Target, a protein sequence from Photorhabdus luminescens subsp. laumondii TTO1 (genome segment 10/17): MKLISLIKPIKVNYFGIELSVPFWTKFIATESKGIVLAWNKRPSQINDNWFSELPSSQYEIVALVTLDGTDWKETLVEI

Starting minibinder: NNEPEGLSEDEMRRVRRMVDRALDAAGDEEEAKQRAANRVLRRIARRFGHRGKALAIDVITARLIALLNQ

Here is the predicted structure of the unmutated complex.
Amino acid sequence: MKLISLIKPIKVNYFGIELSVPFWTKFIATESKGIVLAWNKRPSQINDNWFSELPSSQYEIVALVTLDGTDWKETLVEI
Amino acid sequence: NNEPEGLSEDEMRRVRRMVDRALDAAGDEEEAKQRAANRVLRRIARRFGHRGKALAIDVITARLIALLNQ
């Protein structure tokens, strides 16, 4: 057995914050209370929540932030 | 007799209990609580849909803020 490569999280800049997110991350969005989620697929806004009905959607909590006047609805970023 | 617009009282109590139990079991280490939060959040969203996820996020956020303020 030989090693080809290690699979590691990636570093991204998100609103001036350096985040460590899973390698499969394609989108990052912040919940209204400050929980930051990394997503493999684009989430939709439902009520006060980022959500996806797709069974293949994956997400992970990657940070807790203060929004400081930022509208959480405007926090979706494509990687 | 369940409400059409949201979680029932029993469902809300169950979501809160699931979050509390998962985070309590993880102990006080921040990374362990983050992993437990991720696991329980996915389970709640699968079982209770977006309404359950929204409530779970609120409970998890409050628990993590309390931890940081210790």

All structures and binding outcomes here came from computational predictions, and none was measured.

## L41K, H50S, I57V and L64I

Binder L41 lay against target Y59 and I61, H50 met target I46, N47 and F51, I57 covered target E31 and I35, and L64 grazed target I35 and L64. When these changes were modeled, the complex was greatly destabilized. No reliable pose emerged, so the contacts could not identify a cause. The starting design remained the parent sequence.

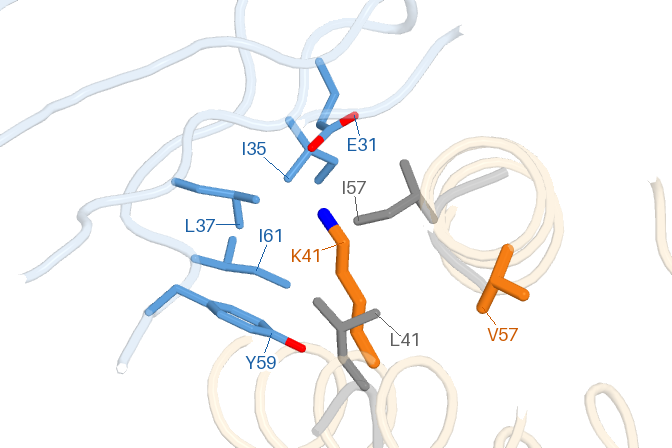
L41K and I57V overlaid on the parent pose near target E31, I35, Y59 and I61, with old side chains gray, new ones orange and target residues blue. Only one of the repeated predictions is pictured each time, with dashes for its possible hydrogen bonds; the description keeps to bonds found in a majority of the models.

## I65H

Binder I65 just reached target L64. With histidine there, predicted binding held steady. H65 made fuller contact with that leucine to no evident benefit, and was not kept.

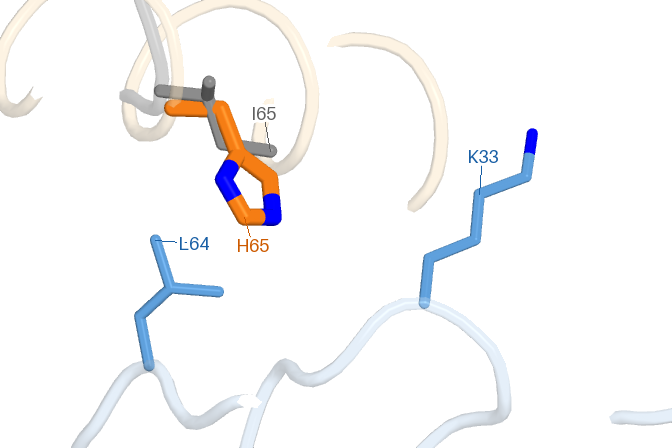
I65H beside target K33 and L64.

## N38H

Binder N38 rested on target E60 and I61, hydrogen bonding to the latter's backbone. The computed verdict was an impaired binder. The mutant could not be placed confidently and was dropped; perhaps the ring fitted this strand less well than the small amide.

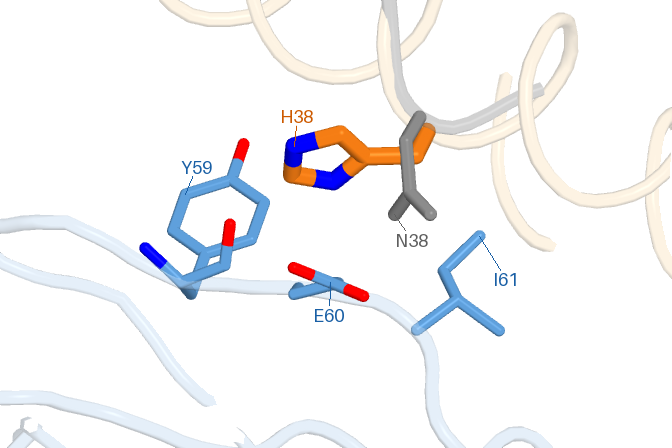
N38H with target Y59, E60 and I61.

## Q34V

Binder Q34, in helix 2, hydrogen bonded to the backbone of target I61. When valine was modeled, the complex was greatly stabilized. V34 lost the bond and only brushed that isoleucine, so the contacts did not explain the gain. This mutant became the parent sequence.

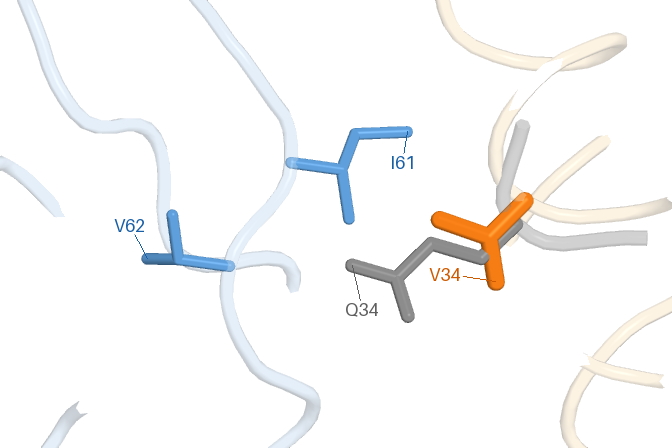
Q34V near target I61 and V62.

## A37W, R51T, D58Y and L64I

Binder D58 formed a salt bridge with target K33, while A37 grazed target I61, R51 target N47, and L64 target I35 and L64. Together the changes gave much looser predicted binding and were dropped. Binder W37 and I64 added packing, but Y58 lost the salt bridge and T51 had no stable contact. The polar losses may have outweighed the packing.

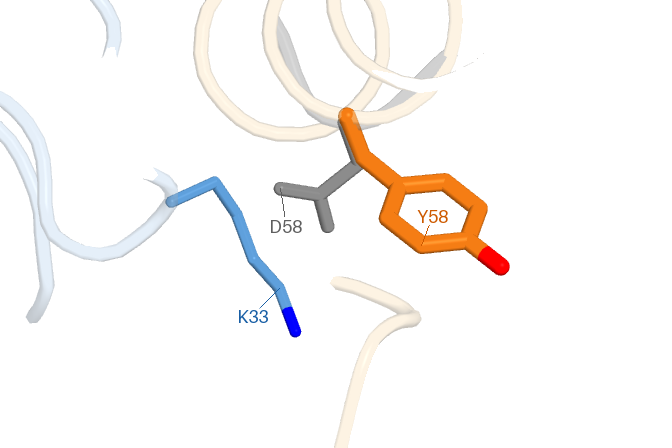
D58Y beside target K33.

## H50Q

Binder H50, in helix 3, lay against target I46, N47 and F51, hydrogen bonding to N47 and, through its backbone, to target N49. The prediction was an impaired binder. Glutamine kept the packing but neither bond, a plausible cause, so histidine stayed.

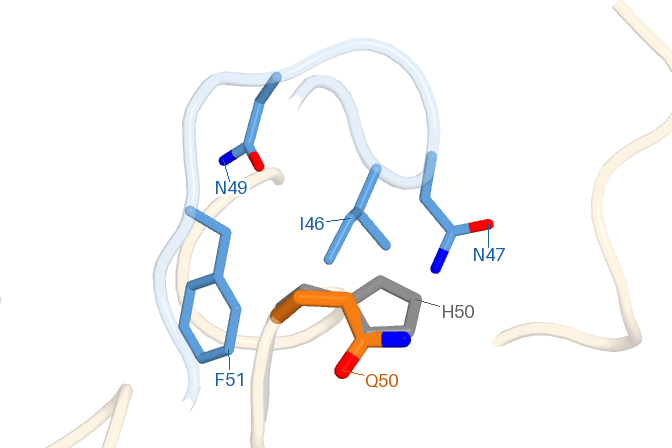
H50Q among target I46, N47, N49 and F51.

## V34D, A45S, I60V and L64F

All four binder residues made light contacts: V34 and I60 with target I61, A45 with target F51 and Y59, and L64 with target I35 and L64. The modeled complex was destabilized, and the mutant was set aside. Binder S45 gained a hydrogen bond to target Y59, but binder R42 lost its packing there and D34 made no lasting contact. No single change could be blamed.

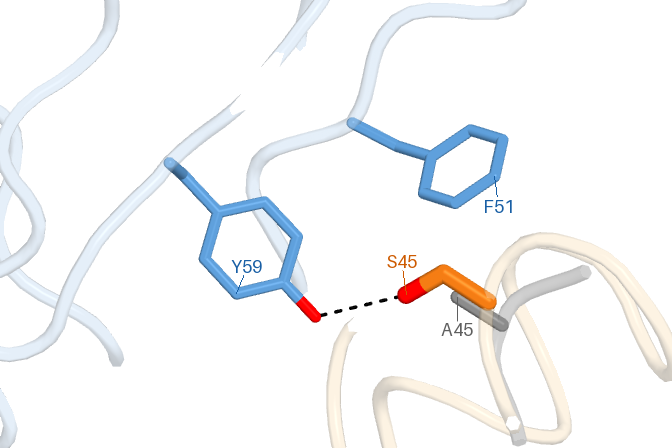
A45S near target F51 and Y59.

## K53T

Binder K53, in helix 3, formed a salt bridge with target E31, hydrogen bonded to target N49 and the W50 backbone, and lay along target W39, F51 and Y59. Introducing threonine loosened predicted binding greatly. Only the F51 contact survived, and nearby binder residues lost contacts too. Threonine was probably too short for this aromatic cluster, and lysine stayed.

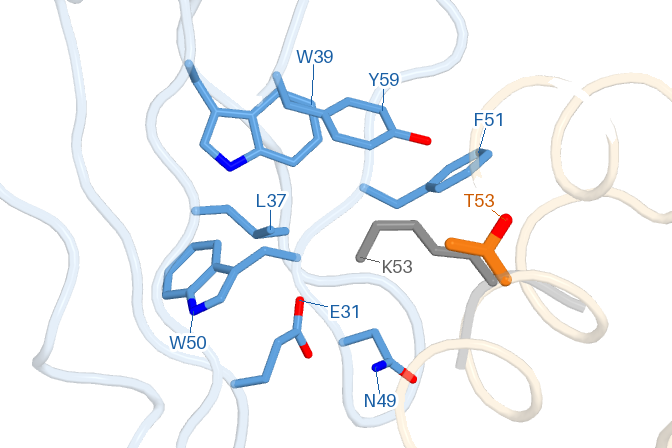
K53T with target E31, W39, N49, W50, F51 and Y59.

## D58F

Binder D58 rested against target K33 and paired with its charge. The phenylalanine mutant was computed to be an equivalent binder and was not kept. Its ring lay against the lysine, possibly offsetting the lost salt bridge.

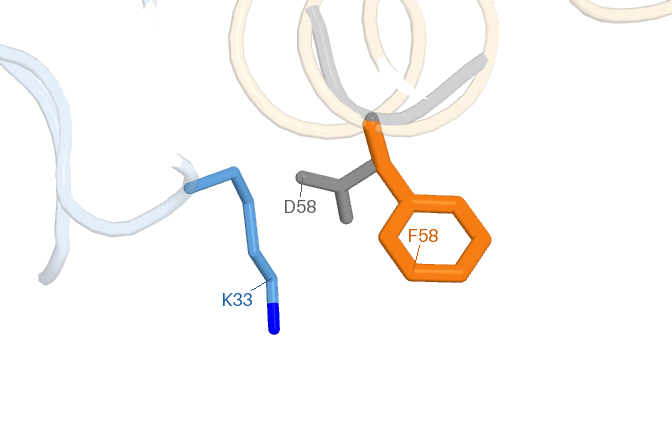
D58F beside target K33.

## N38V, L41F, R51Y and D58P

Binder N38 and L41 covered the target strand from Y59 to I61, R51 grazed target N47, and D58 paired with target K33. In the model, the complex was severely destabilized, and the changes were discarded. No dependable pose was found. Proline may have disrupted helix 3, though its effect was not isolated.

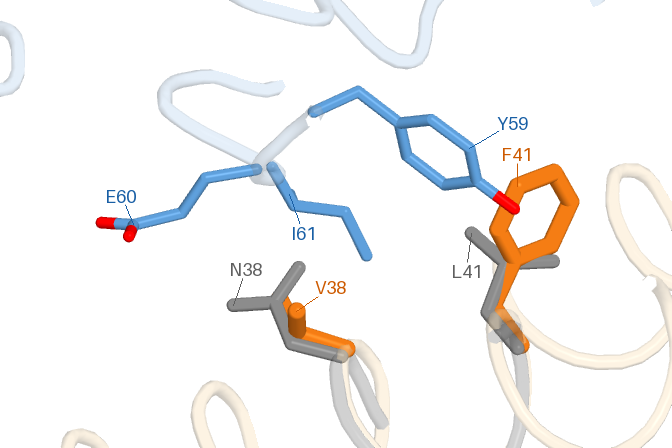
N38V and L41F overlaid on the parent pose near target Y59, E60 and I61.

## I60M

Binder I60, in helix 3, lightly touched target I61. Methionine brought far looser predicted binding and was rejected. It settled against target I35, while binder H50 lost its backbone bond to target N49, suggesting that the longer side chain shifted the helix.

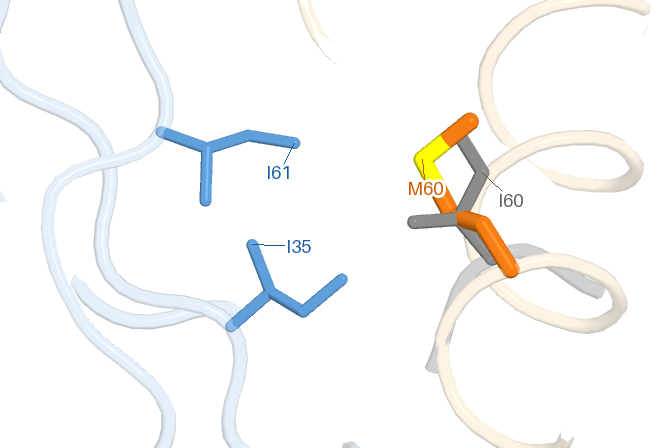
I60M with target I35 and I61.

## R51T

Binder R51 made only glancing contact with target N47. The computed verdict was a badly impaired binder, so arginine stayed. The pose was uncertain, and so slight a contact did not explain the loss. This change alone might have accounted for the result of the earlier mutant containing it.

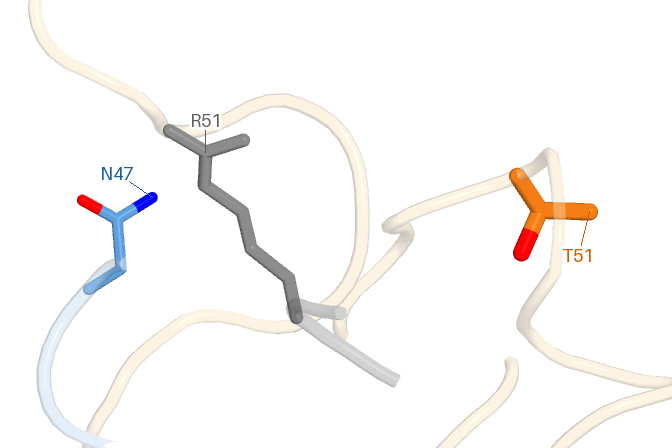
R51T overlaid on the parent pose near target N47.

## I57N

Binder I57, in helix 3, sat against target E31 and I35. When asparagine was modeled, the complex was stabilized. N57 kept both contacts and hydrogen bonded to the glutamate, which probably outweighed binder T61 losing its packing against target I35. This mutant became the parent sequence.

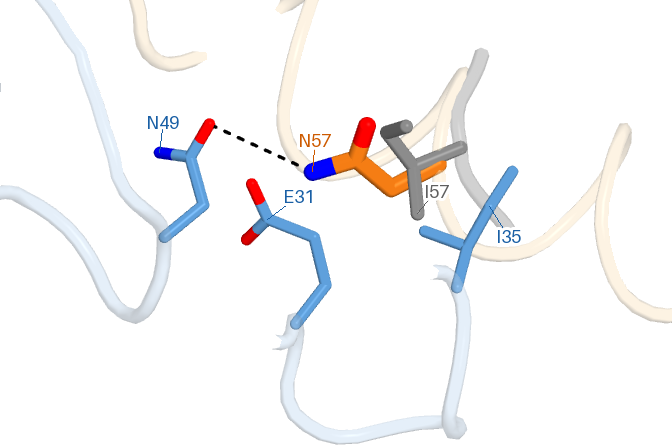
I57N with target E31, I35 and N49.

## E30F, A45T, K53Y and N57I

Binder E30 had no stable contact, A45 grazed target F51 and Y59, K53 spanned the aromatic cluster, and both K53 and N57 bonded to target E31. Introducing all four changes tightened predicted binding, making this the parent sequence.

Binder Y53 nestled among target L37, W39, F51 and Y59, and the restored I57 met target E31, I35 and L37. T45 touched target F51 and hydrogen bonded to target Y59, while F30 brushed target L64. Broader nonpolar packing seemed to repay the lost polar bonds, although the credit could not be divided.

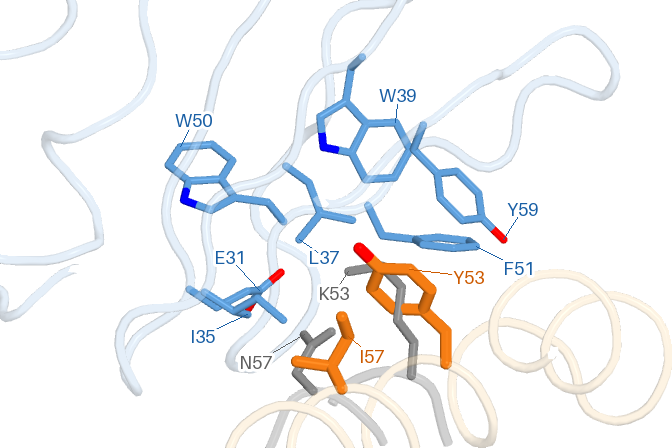
K53Y and N57I among target E31, I35, L37, W39, F51 and Y59.

## N38H, T45F, D58K and T61W

Binder N38 bonded to the target I61 backbone, T45 to target Y59 and D58 to target K33, while T61 lay on target K33 and I35. The prediction was a severely impaired binder, which was dropped. All three bonds vanished and binder Y53 and I57 lost packing, although H38 and W61 found new bonds to the target backbone. Crowding, and repulsion between binder K58 and target K33, may both have contributed.

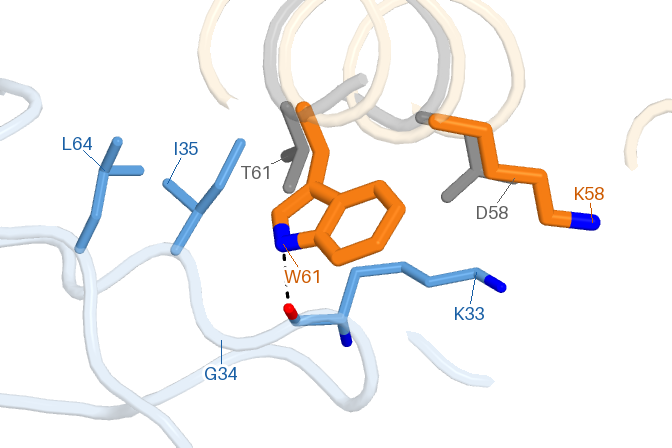
T61W and D58K near target K33, G34, I35 and L64.

## Y53V

Binder Y53 contacted target L37, W39, F51 and Y59. With valine modeled instead, the complex was greatly destabilized, so tyrosine stayed. V53 reached only the last two, and binder R42, T45 and I57 lost contacts. Like threonine, valine probably lacked the reach that lysine and tyrosine shared.

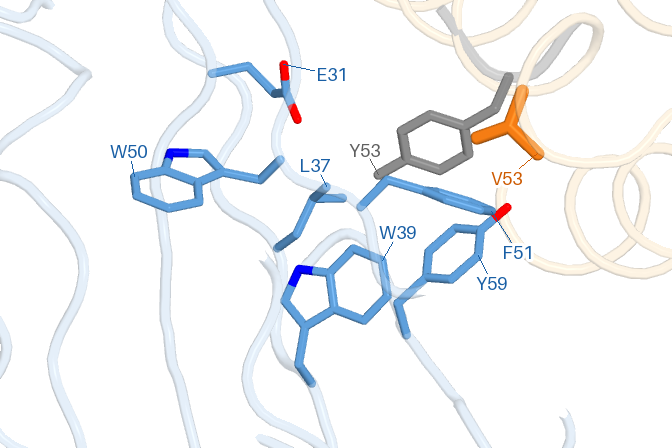
Y53V among target L37, W39, F51 and Y59.

## I60S

Binder I60 skimmed target I35 and I61. Serine gave looser predicted binding and was not kept. It made no persistent contact. Taken with the methionine result, this suggested that both shape and nonpolar character mattered here.

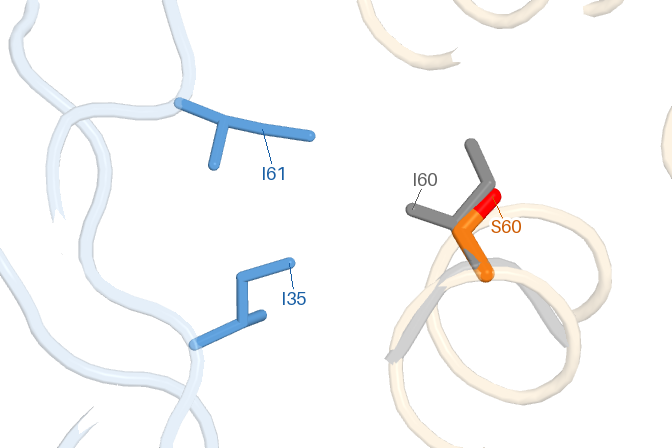
I60S near target I35 and I61.

## What the predictions favored

The best design carried E30F, Q34V, A45T and K53Y. It had a confidently modeled interface and was predicted to bind far better than the start.

Its sequence: NNEPEGLSEDEMRRVRRMVDRALDAAGDEFEAKVRAANRVLRRITRRFGHRGYALAIDVITARLIALLNQ

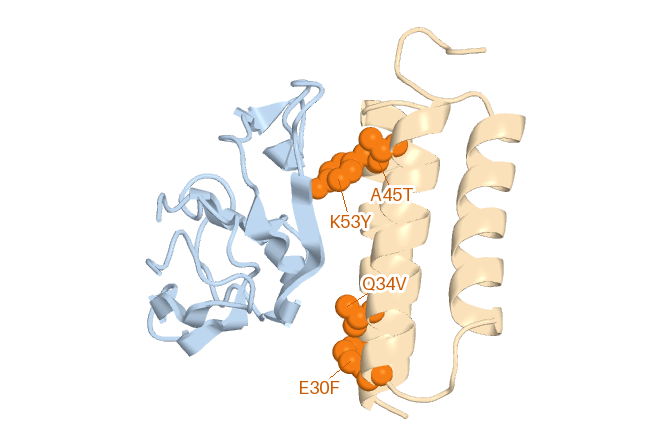
The final complex, with the target pale blue, the binder pale orange and side chains that differ from the start as orange spheres.

The predictions favored helices 2 and 3 lying across the target's strands, with a long or aromatic side chain at binder position 53 reaching target W39, F51 and Y59. Beside K53, asparagine at 57 outdid isoleucine and bonded to target E31; the best design paired Y53 with I57, both reaching target L37.

In helix 2, they favored valine over glutamine at 34 and asparagine at 38 for the target I61 backbone, with binder L41, R42 and T45 gathered around target Y59. In helix 3, they favored H50 against target I46 and F51, and keeping R51 and I60 despite their light contacts. Binder D58 and T61 covered target K33, though phenylalanine was tolerated at 58, as was histidine at 65.

The predictions argued against short side chains at 53, histidine at 38, glutamine at 50, threonine at 51, and methionine or serine at 60. Proline and lysine at 58 were also suspect, but appeared only alongside other changes.